# A minibinder against PTI1-like tyrosine-protein kinase 2

Target, PTI1-like tyrosine-protein kinase 2: MPNGSLQHHLHPTSSSRSRVLDWTTRLRIALDCARALEFLHERTSPVVIHRDFKCNNILLDHRCRAKVSDFGMAKIGSDKINGQVLTRVLGTSGYVAPEYASTGKLTTKSDVYSYGVVVLELLTGRSPVDSTRPPGEQSLVSWALPRLTNREKVMEMVDPALQGQYSKKDLVQIAAIAAMCVQSEADYRPLMTDVVQSLIPLVKNPSPTCSINPSKSQHLSITMPAS

Starting binder, the first working design: NKEEEKIAKEMAKLFAEFLKTFAELKEKKPSEEELDRVRKDIMKDLRKLLSKIRNNKDLSPEFKRQLFQIIFAFFMYVRDFFKELREENQ

In silico complex, binder last:
């Protein structure tokens, strides 16, 4: 992918060679990612759970449209228990849903949590885990959750690289979506189809494209839709 | 418009029924098992409402967004209500 990963744009090394993603582009990336997970959760049979959804697995094309990749850790869900699979815990620190980490019970709601972490990264420019920060601020989720319900504090969380160039109305909406996605109890997390529906009005030219990187889907024995 | 007014009225009626249920739960102080069952039923009804709004082609995308924002806030209210009620019953 010509523009590398979302990781490189949000969490660059000291070289700072990547361009800052503007607000409009960040919202479009959030929608592209939501549509990719909606497809895996709702339009595959059996359901596919990504399990390692994170910024490093989100590739940007030349138009900065997001393509979700790296299905090496993906799991095919069981139809018997609403797609739930009992399996050993795999994933990346800071993105793993709490109930999956503690019980090994993997569901589509585990991906919703990881998506929520990515949305928080898009809003704040902060990494999911940063051990150099004070206690209570090392986990992005732990730091963000108490602030997401306060309009004044939500604005203080916004990535300073955006230089205040964002929509306050849209910020409140996407912050609420992120808060719902990272709820510790999976039952309170939304479906990705509802996340997609909530994001569509926030994005210019929200027309779907294929948000799945086809080169990585072949080991799952699924057919990618034409876009 | 007429369809938007209809959905808003249906939503208000459902929320009023939930608030009545919440008042009954505070008075009766049912078992943890009964609380979890009622919570799950409420969550199921909220998800059905979201699906109904999502699938309604007569609603504008902006109106759907506004309704989803309200419903997501109500999910958080439900979480807080049951968390507080469980703490009071201990």
């Amino acid at each position: 992918m010509p523009n590398g990963s979302l990781q490189h744009h949000l969490h660059p090394t000291s070289s700072s060679r990547s361009r800052v993603l503007d607000w409009t582009t960040r919202l479009r990336i959030a929608l592209d990612c939501a549509r990719a997970l909606e497809f895996l959760h709702e339009r595959t049979s059996p359901v596919v759970i990504h399990r390692d959804f994170k910024c490093n697995n989100i590739l940007l094309d030349h138009r900065c449209r997001a393509k979700v990749s790296d299905f090496g850790m993906a799991k095919i869900g069981s139809d018997k228990i609403n797609g739930q699979v009992l399996t050993r815990v795999l994933g990346t620190s800071g993105y793993v849903a709490p109930e999956y980490a503690s019980t090994g019970k993997l569901t589509t709601k585990s991906d919703v949590y990881s998506y929520g972490v990515v949305v928080l990264e898009l809003l704040t420019g902060r990494s999911p885990v940063d051990s150099t920060r004070p206690p209570g601020e090392q986990s992005l989720v732990s730091w963000a959750l108490p602030r997401l319900t306060n309009r004044e504090k939500v604005m203080e969380m916004v990535d300073p690289a955006l230089q205040g160039q964002y929509s306050k109305k849209d910020l409140v909406q996407i912050a609420a979506i992120a808060a719902m996605c990272v709820q510790s109890e999976a039952d309170y997390r939304p479906l990705m189809t509802d996340v997609v529906q909530s994001l569509i009005p926030l994005v210019k030219n929200p027309s779907p494209t294929c948000s799945i990187n086809p080169s990585k889907s072949q080991h799952l024995s699924i057919t990618m839709p034409a876009s | 418009n007429k369809e938007e007014e209809k959905i808003a009225k249906e939503m208000a009626k459902l929320f009023a029924e939930f608030l009545k249920t919440f008042a009954e739960l505070k008075e009766k102080k049912p078992s943890e098992e009964e609380l979890d069952r009622v919570r799950k039923d409420i969550m199921k009804d909220l998800r059905k409402l979201l699906s109904k709004i999502r699938n309604n082609k007569d609603l504008s995308p902006e109106f759907k967004r506004q309704l989803f924002q309200i419903i997501f806030a109500f999910f958080m209210y439900v979480r807080d209500f049951f968390k507080e009620l469980r703490e009071e019953n201990q």

Every structure here, and every rise, fall or tie, is a computed estimate, not a measurement.

## 1. R47E, R54K, F75A, R79E

On the binder's helix 2, R47 hydrogen-bonded to the backbone of the target's D187 with K109 close by, and R54 paired with D194. On helix 3, F75 packed against M180, and R79 met Q183 and Y188. Against the target, the four-mutation form was predicted to perform far worse than the working design, which stayed unchanged. No reliable pose emerged, so its contacts can't be read. E47 probably hurt by bringing negative charge near D187.

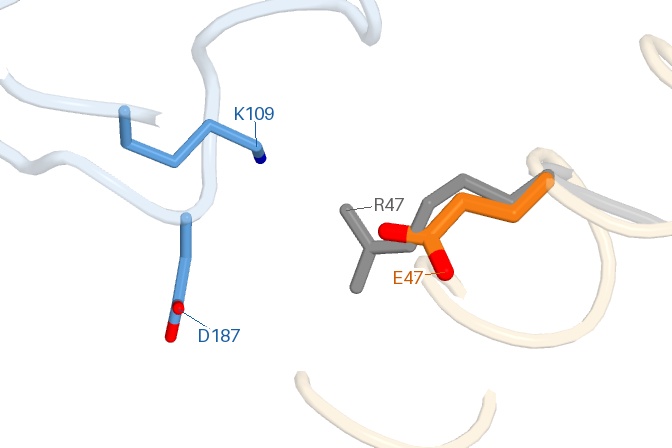
R47E laid onto the earlier pose, old side chain gray and new one orange, with the target's K109 and D187 in blue. Only one of the repeated predictions is pictured each time, with dashes for its possible hydrogen bonds; the description keeps to bonds found in a majority of the models.

## 2. R39Y, R54N

Both arginines sat on helix 2: R39 in a salt bridge with the target's D187, R54 in another with D194 while also packing on T193 and Q197. In terms of binding the target, the pair presumably made the binder far inferior to the working design, and neither mutation was kept. The model gave no pose worth trusting. Losing two positive charges that faced acidic residues is a likely cause.

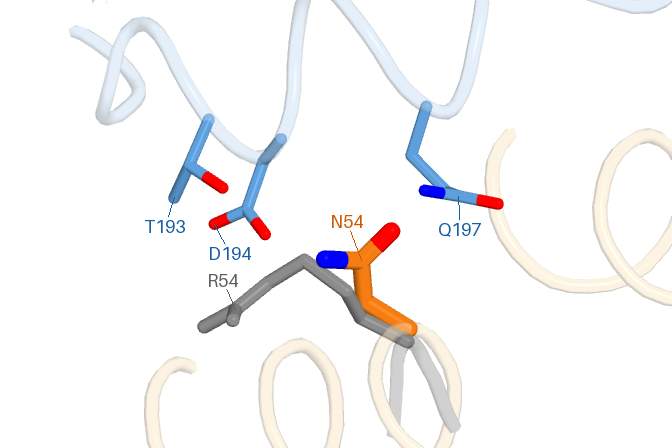
R54N laid onto the earlier pose, near the target's T193, D194 and Q197.

## 3. R39Y, R47L, R54Y, Q69Y

This variant replaced all three of those helix 2 arginines, along with Q69 on helix 3, which packed on the target's Q173. The set was expected to weaken binding severely, so the working design stood. Again the predicted pose was too uncertain to interpret. None of the new side chains carries a positive charge to answer D187 or D194, which may explain much of the drop.

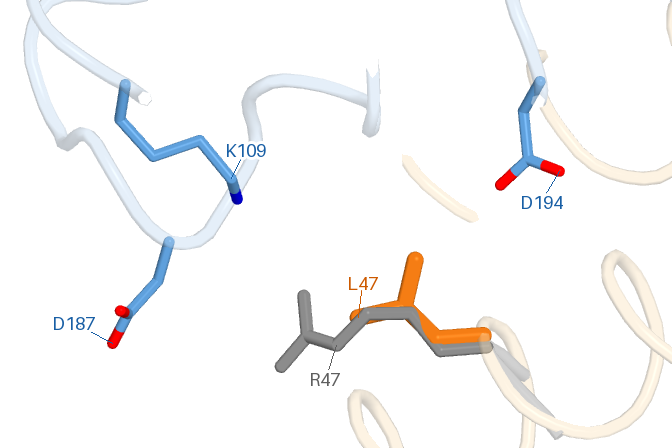
R47L laid onto the earlier pose, with the target's K109, D187 and D194.

## 4. R39Y, R47Q, L50E, R54L

Here the same three arginines changed together with L50, a helix 2 leucine that packed against the target's D194. Should the binder carry all four, its affinity for the target was predicted to fall far below that of the working design, which was retained. The contacts could not be placed with confidence. E50 would probably repel D194, just where R54's positive charge had also gone.

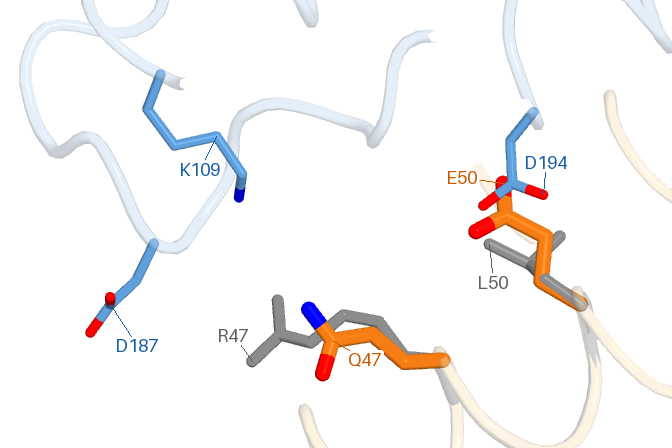
R47Q and L50E laid onto the earlier pose, with the target's K109, D187 and D194.

## 5. L50K, E62Y, V78F, R79I

L50 packed on the target's D194. On helix 3, E62 formed a salt bridge with K169, V78 only grazed Y188, and R79 hydrogen-bonded to Q183 while packing on Y188. With these mutations the interface was predicted to be much less stable than before, and the working design was not altered. There was no dependable pose to compare. The loss of polar partners for K169 and Q183 may have contributed.

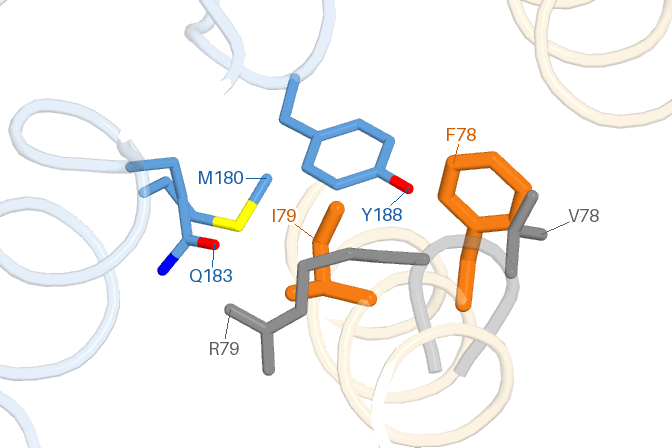
R79I and V78F, with the target's M180, Q183 and Y188.

## 6. R65T, F68N, F72Y, V78W

All four positions lie on helix 3. R65 hydrogen-bonded to the target's Q173 and packed on P201 and L202, although K169 was an unfavorable positive neighbor. F68 packed on D194 and Q197, F72 on M180 and P190, and V78 was at the edge of Y188. Against the target, this form was predicted to perform far worse than the working design, which carried on as it was. Its pose was unreliable. Swapping greasy F68 for polar N68 was one plausible cost among several.

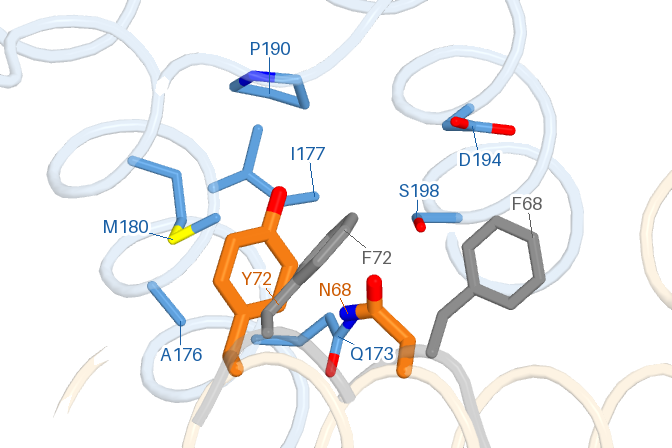
F72Y and F68N laid onto the earlier pose, among target residues including Q173, I177, M180, P190 and D194.

## 7. R47H, F75M

R47 hydrogen-bonded to the backbone of the target's D187 but sat close to like-charged K109; F75 packed on M180. In terms of binding the target, the two mutations presumably made the binder superior to the working design, and both were carried forward. H47 kept the hydrogen bond and M75 kept the packing on M180, while L50 lost its contact with D194. Histidine, usually neutral, probably eased the repulsion from K109, though the pair was never separated.

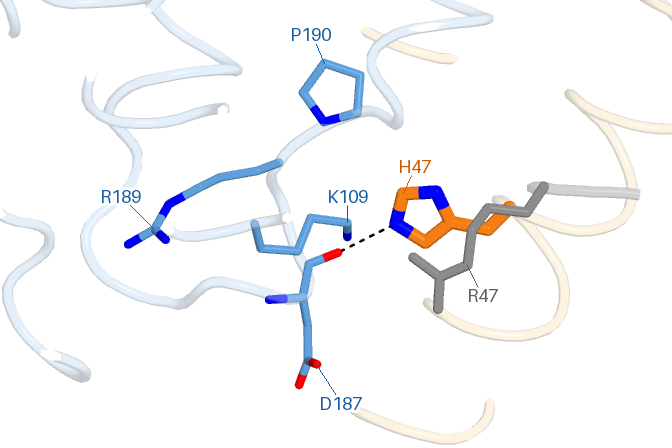
R47H, with the target's K109, D187, R189 and P190.

## 8. R54A, K64Q

R54 still packed on the target's T193 and paired with D194, while K64, on helix 3, just reached Q197. The double mutation was expected to weaken binding greatly, and the working design kept R54 and K64. No trustworthy pose was available. A54 is too short and uncharged to replace the salt bridge with D194, the likelier source of the loss.

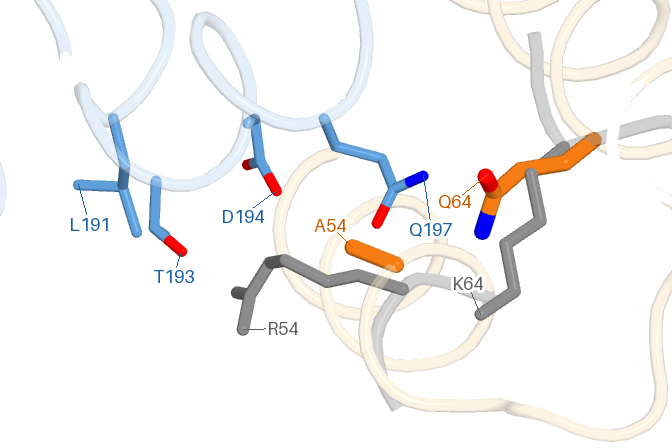
R54A and K64Q laid onto the earlier pose, with the target's L191, T193, D194 and Q197.

## 9. R65G

Changed alone this time, R65 hydrogen-bonded to the target's Q173 and packed on Q173, P201 and L202, with K169 nearby. Should the binder carry G65, its affinity for the target was predicted to fall, so R65 stayed. G65 made only slight contact with Q197, S198 and P201. The pose shifted: H47 gained packing on Y188, but R39 lost its salt bridge with D187 and R79 its hydrogen bond to Q183. Glycine, having no side chain, probably couldn't replace what R65 held.

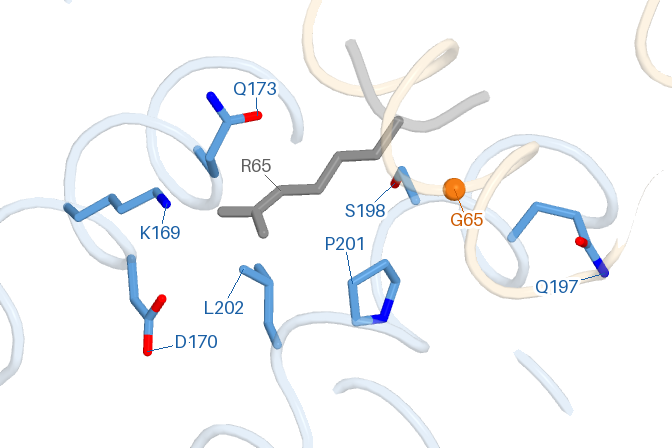
R65G, with target residues including K169, Q173, Q197, S198 and P201.

## 10. R54K, R65K, F68L, F72Y

Two arginines became lysines: R54, paired with the target's D194, and R65, bonded to Q173. F68, on D194 and Q197, and F72, on M180 and P190, changed too. The interface with the target was predicted to be far less stable, and the working design went on without these mutations. The pose was again unclear. Both lysines preserve positive charge, so charge loss can't be the reason; Y72's added polarity beside M180 and P190 might be.

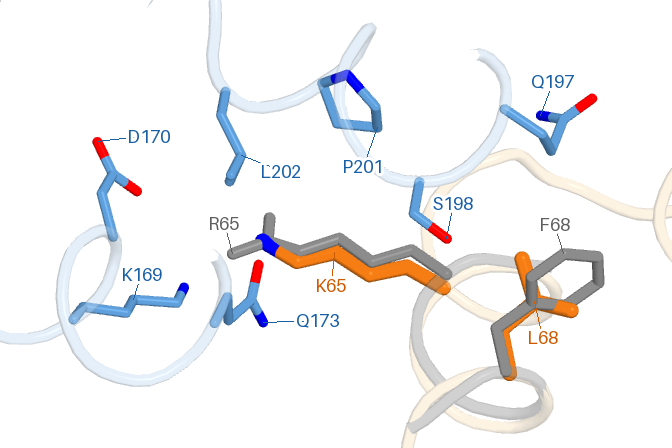
R65K and F68L laid onto the earlier pose, with target residues including K169, Q173, D170, Q197 and P201.

## 11. M43V

M43, on helix 2, packed on the target's Y188. Against the target, the V43 form was predicted to perform far better than the working design, and V43 was carried forward. It packed on both D187 and Y188, and M75 now reached Y188 as well, while R39 lost its packing there. The shorter, branched valine may simply fit this spot better than methionine.

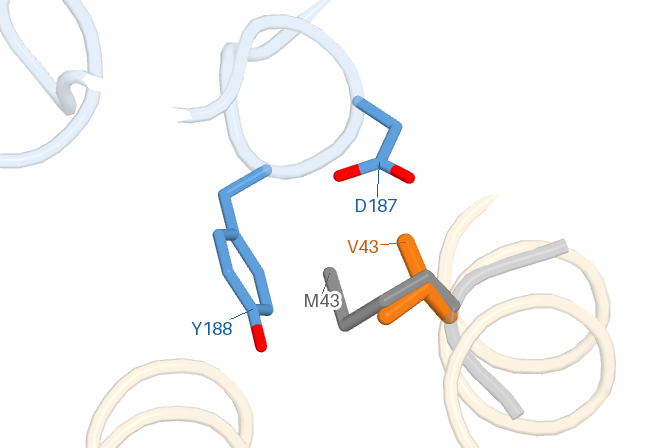
M43V, with the target's D187 and Y188.

## 12. V43P, F72S

V43 packed on the target's D187 and Y188, and F72 on M180 and P190. In terms of binding the target, the double mutation presumably made the binder far inferior to the working design, which held on to V43 and F72. P43 still touched D187 and Y188, but S72 kept only M180, and in a shifted pose R39 lost its salt bridge with D187. Proline suits the middle of a helix badly, a likely part of the problem alongside the smaller, polar S72.

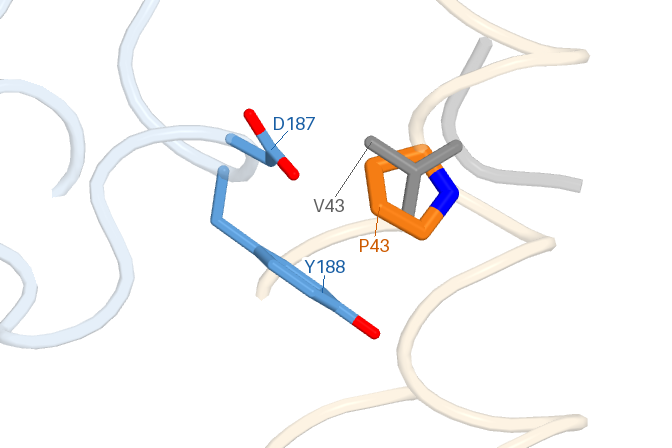
V43P, with the target's D187 and Y188.

## 13. S31T

S31 sits in a binder loop and had no steady contact with the target. The mutation was expected to leave binding about as it was, and S31 was retained. T31 had no steady contact either. A small, conservative change away from the interface would be expected to matter little.

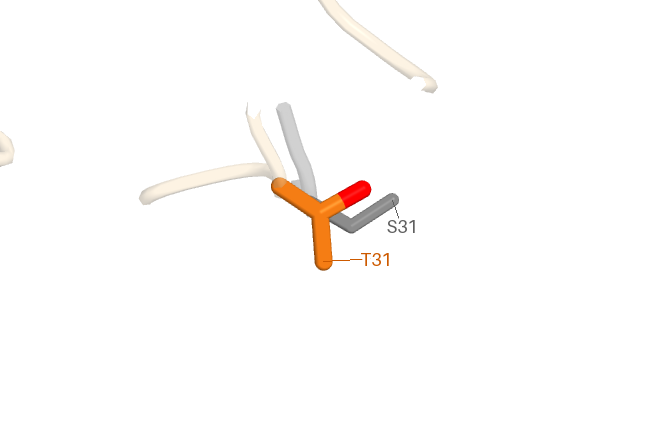
S31T, with no target residue close enough to be drawn.

## 14. P61V, R65G, F68I, Q69I

On helix 3, P61 only brushed the target's Q197 and P201. R65 and Q69 both hydrogen-bonded to Q173, and F68 packed on D194 and Q197. Should the binder carry all four mutations, its affinity for the target was predicted to rise, and all were carried forward. V61 packed on I200, I68 on Q197 and S198, and I69 on Q173, I177 and S198; G65 added little contact. The gain plausibly came from nonpolar side chains meeting I200 and I177, but the four were not tested apart.

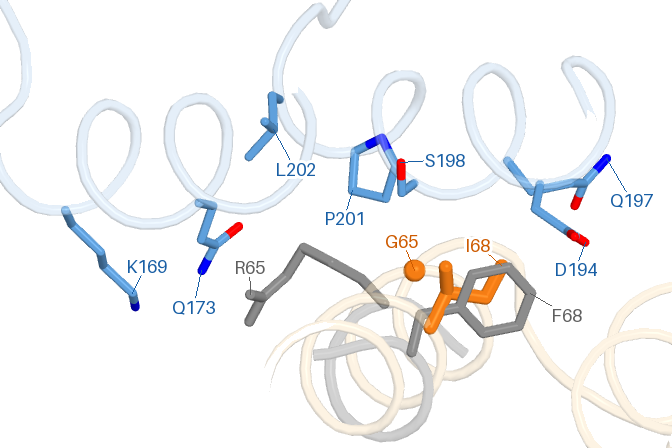
R65G and F68I, with target residues including Q173, D194, Q197, S198 and P201.

## 15. R39S, F72W

R39 now bridged the target's E185 and D187, while F72 packed on I177, M180 and P190. The interface with the target after both mutations was predicted to be less stable, and neither was kept. S39 made no steady contact. W72 touched M180, Y188, R189 and P190 and hydrogen-bonded to D194, yet the pose shifted, costing V43 its packing on D187 and Y188. Tryptophan's bulk may have forced that shift, though losing R39's charge could also have hurt.

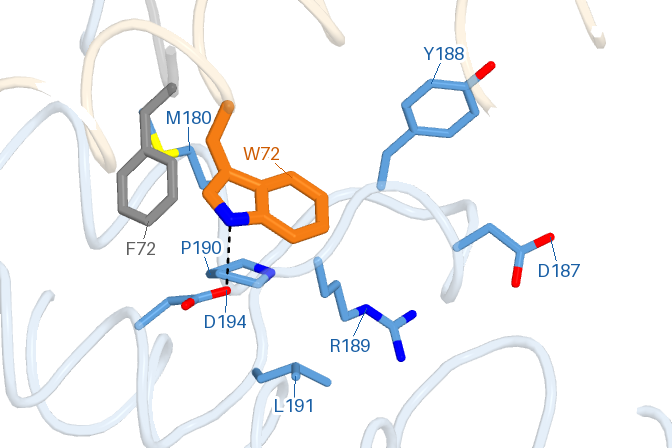
F72W, with target residues including M180, Y188, R189, P190 and D194.

## 16. I69Q

I69 packed on the target's Q173, I177 and S198. Against the target, the Q69 form was predicted to perform about on a par with the working design, which kept I69. Q69 hydrogen-bonded to S198 and to the backbone of Q173, but lost I177, and I68 lost S198. New polar contacts probably offset the lost nonpolar ones.

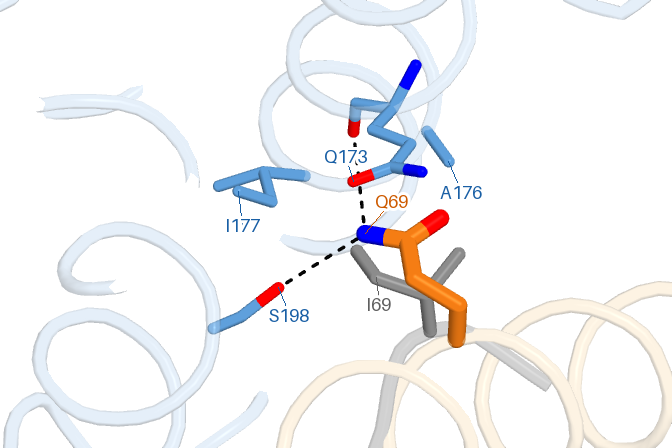
I69Q, with the target's Q173, A176, I177 and S198.

## 17. F72N

F72 packed on the target's I177, M180 and P190. In terms of binding the target, this single mutation presumably made the binder far inferior to the working design, so F72 remained. N72 touched only M180. Asparagine is smaller and polar, a poor replacement for an aromatic ring on a largely nonpolar patch.

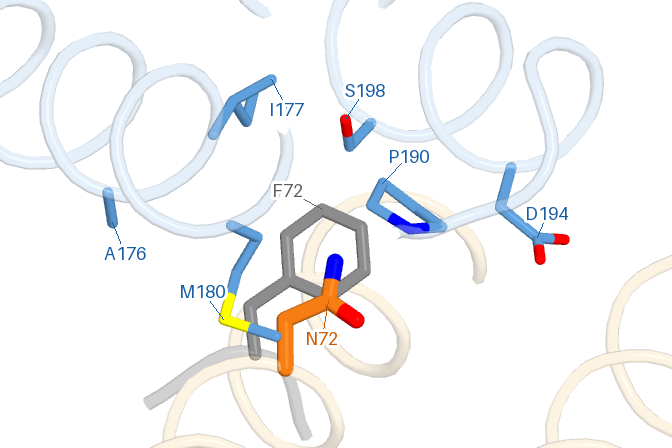
F72N, with target residues including I177, M180, P190 and D194.

## 18. M76L

M76, on helix 3, packed on the target's T149 and M180. The mutation was expected to leave binding roughly unchanged, and M76 was kept. L76 packed on A179 and M180, giving up T149, while R54 gained packing on L191. Both side chains are nonpolar and similar in size, which fits the near tie.

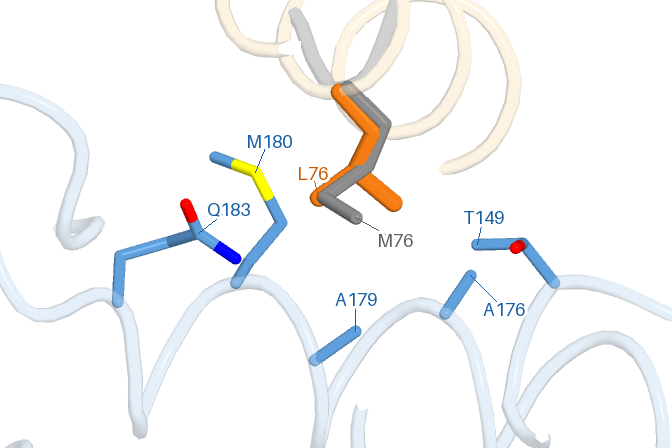
M76L, with the target's T149, A176, A179, M180 and Q183.

## The final design

The best design combined R47H, F75M, M43V, P61V, R65G, F68I and Q69I, and was predicted to bind far better than the start.

Final binder: NKEEEKIAKEMAKLFAEFLKTFAELKEKKPSEEELDRVRKDIVKDLHKLLSKIRNNKDLSVEFKGQLIIIIFAFMMYVRDFFKELREENQ

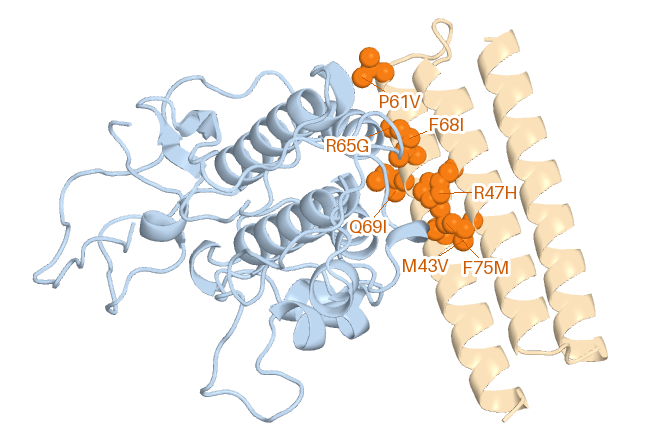
The whole final complex, target pale blue and binder pale orange, with the changed side chains as orange spheres.

## What this target wants from a binder

The predictions favor a nonpolar core on helix 3. Position 72 is the clearest case: phenylalanine covers the target's I177, M180 and P190, N72 alone was far worse, and Y, S and W all appeared in losing combinations. Methionine at 75 and methionine or leucine at 76 suit the surface around M180. Position 69 accepts isoleucine or glutamine. V61 and I68 belong to a favorable group, so their separate value is unknown; G65 did well there but poorly alone in an earlier design.

On helix 2, V43 has the strongest individual support, against the target's D187 and Y188. Arginines at 39 and 54 answer the acidic E185, D187 and D194. Every variant that replaced either one ranked lower, but always with other mutations present. H47 can hold the D187 backbone beside K109, although its gain was shared with M75.

It seems wise to avoid acidic side chains near D187 and D194, proline within helix 2, and polar or oversized replacements for F72. Of these cautions, only the one against N72 rests on a mutation tested alone.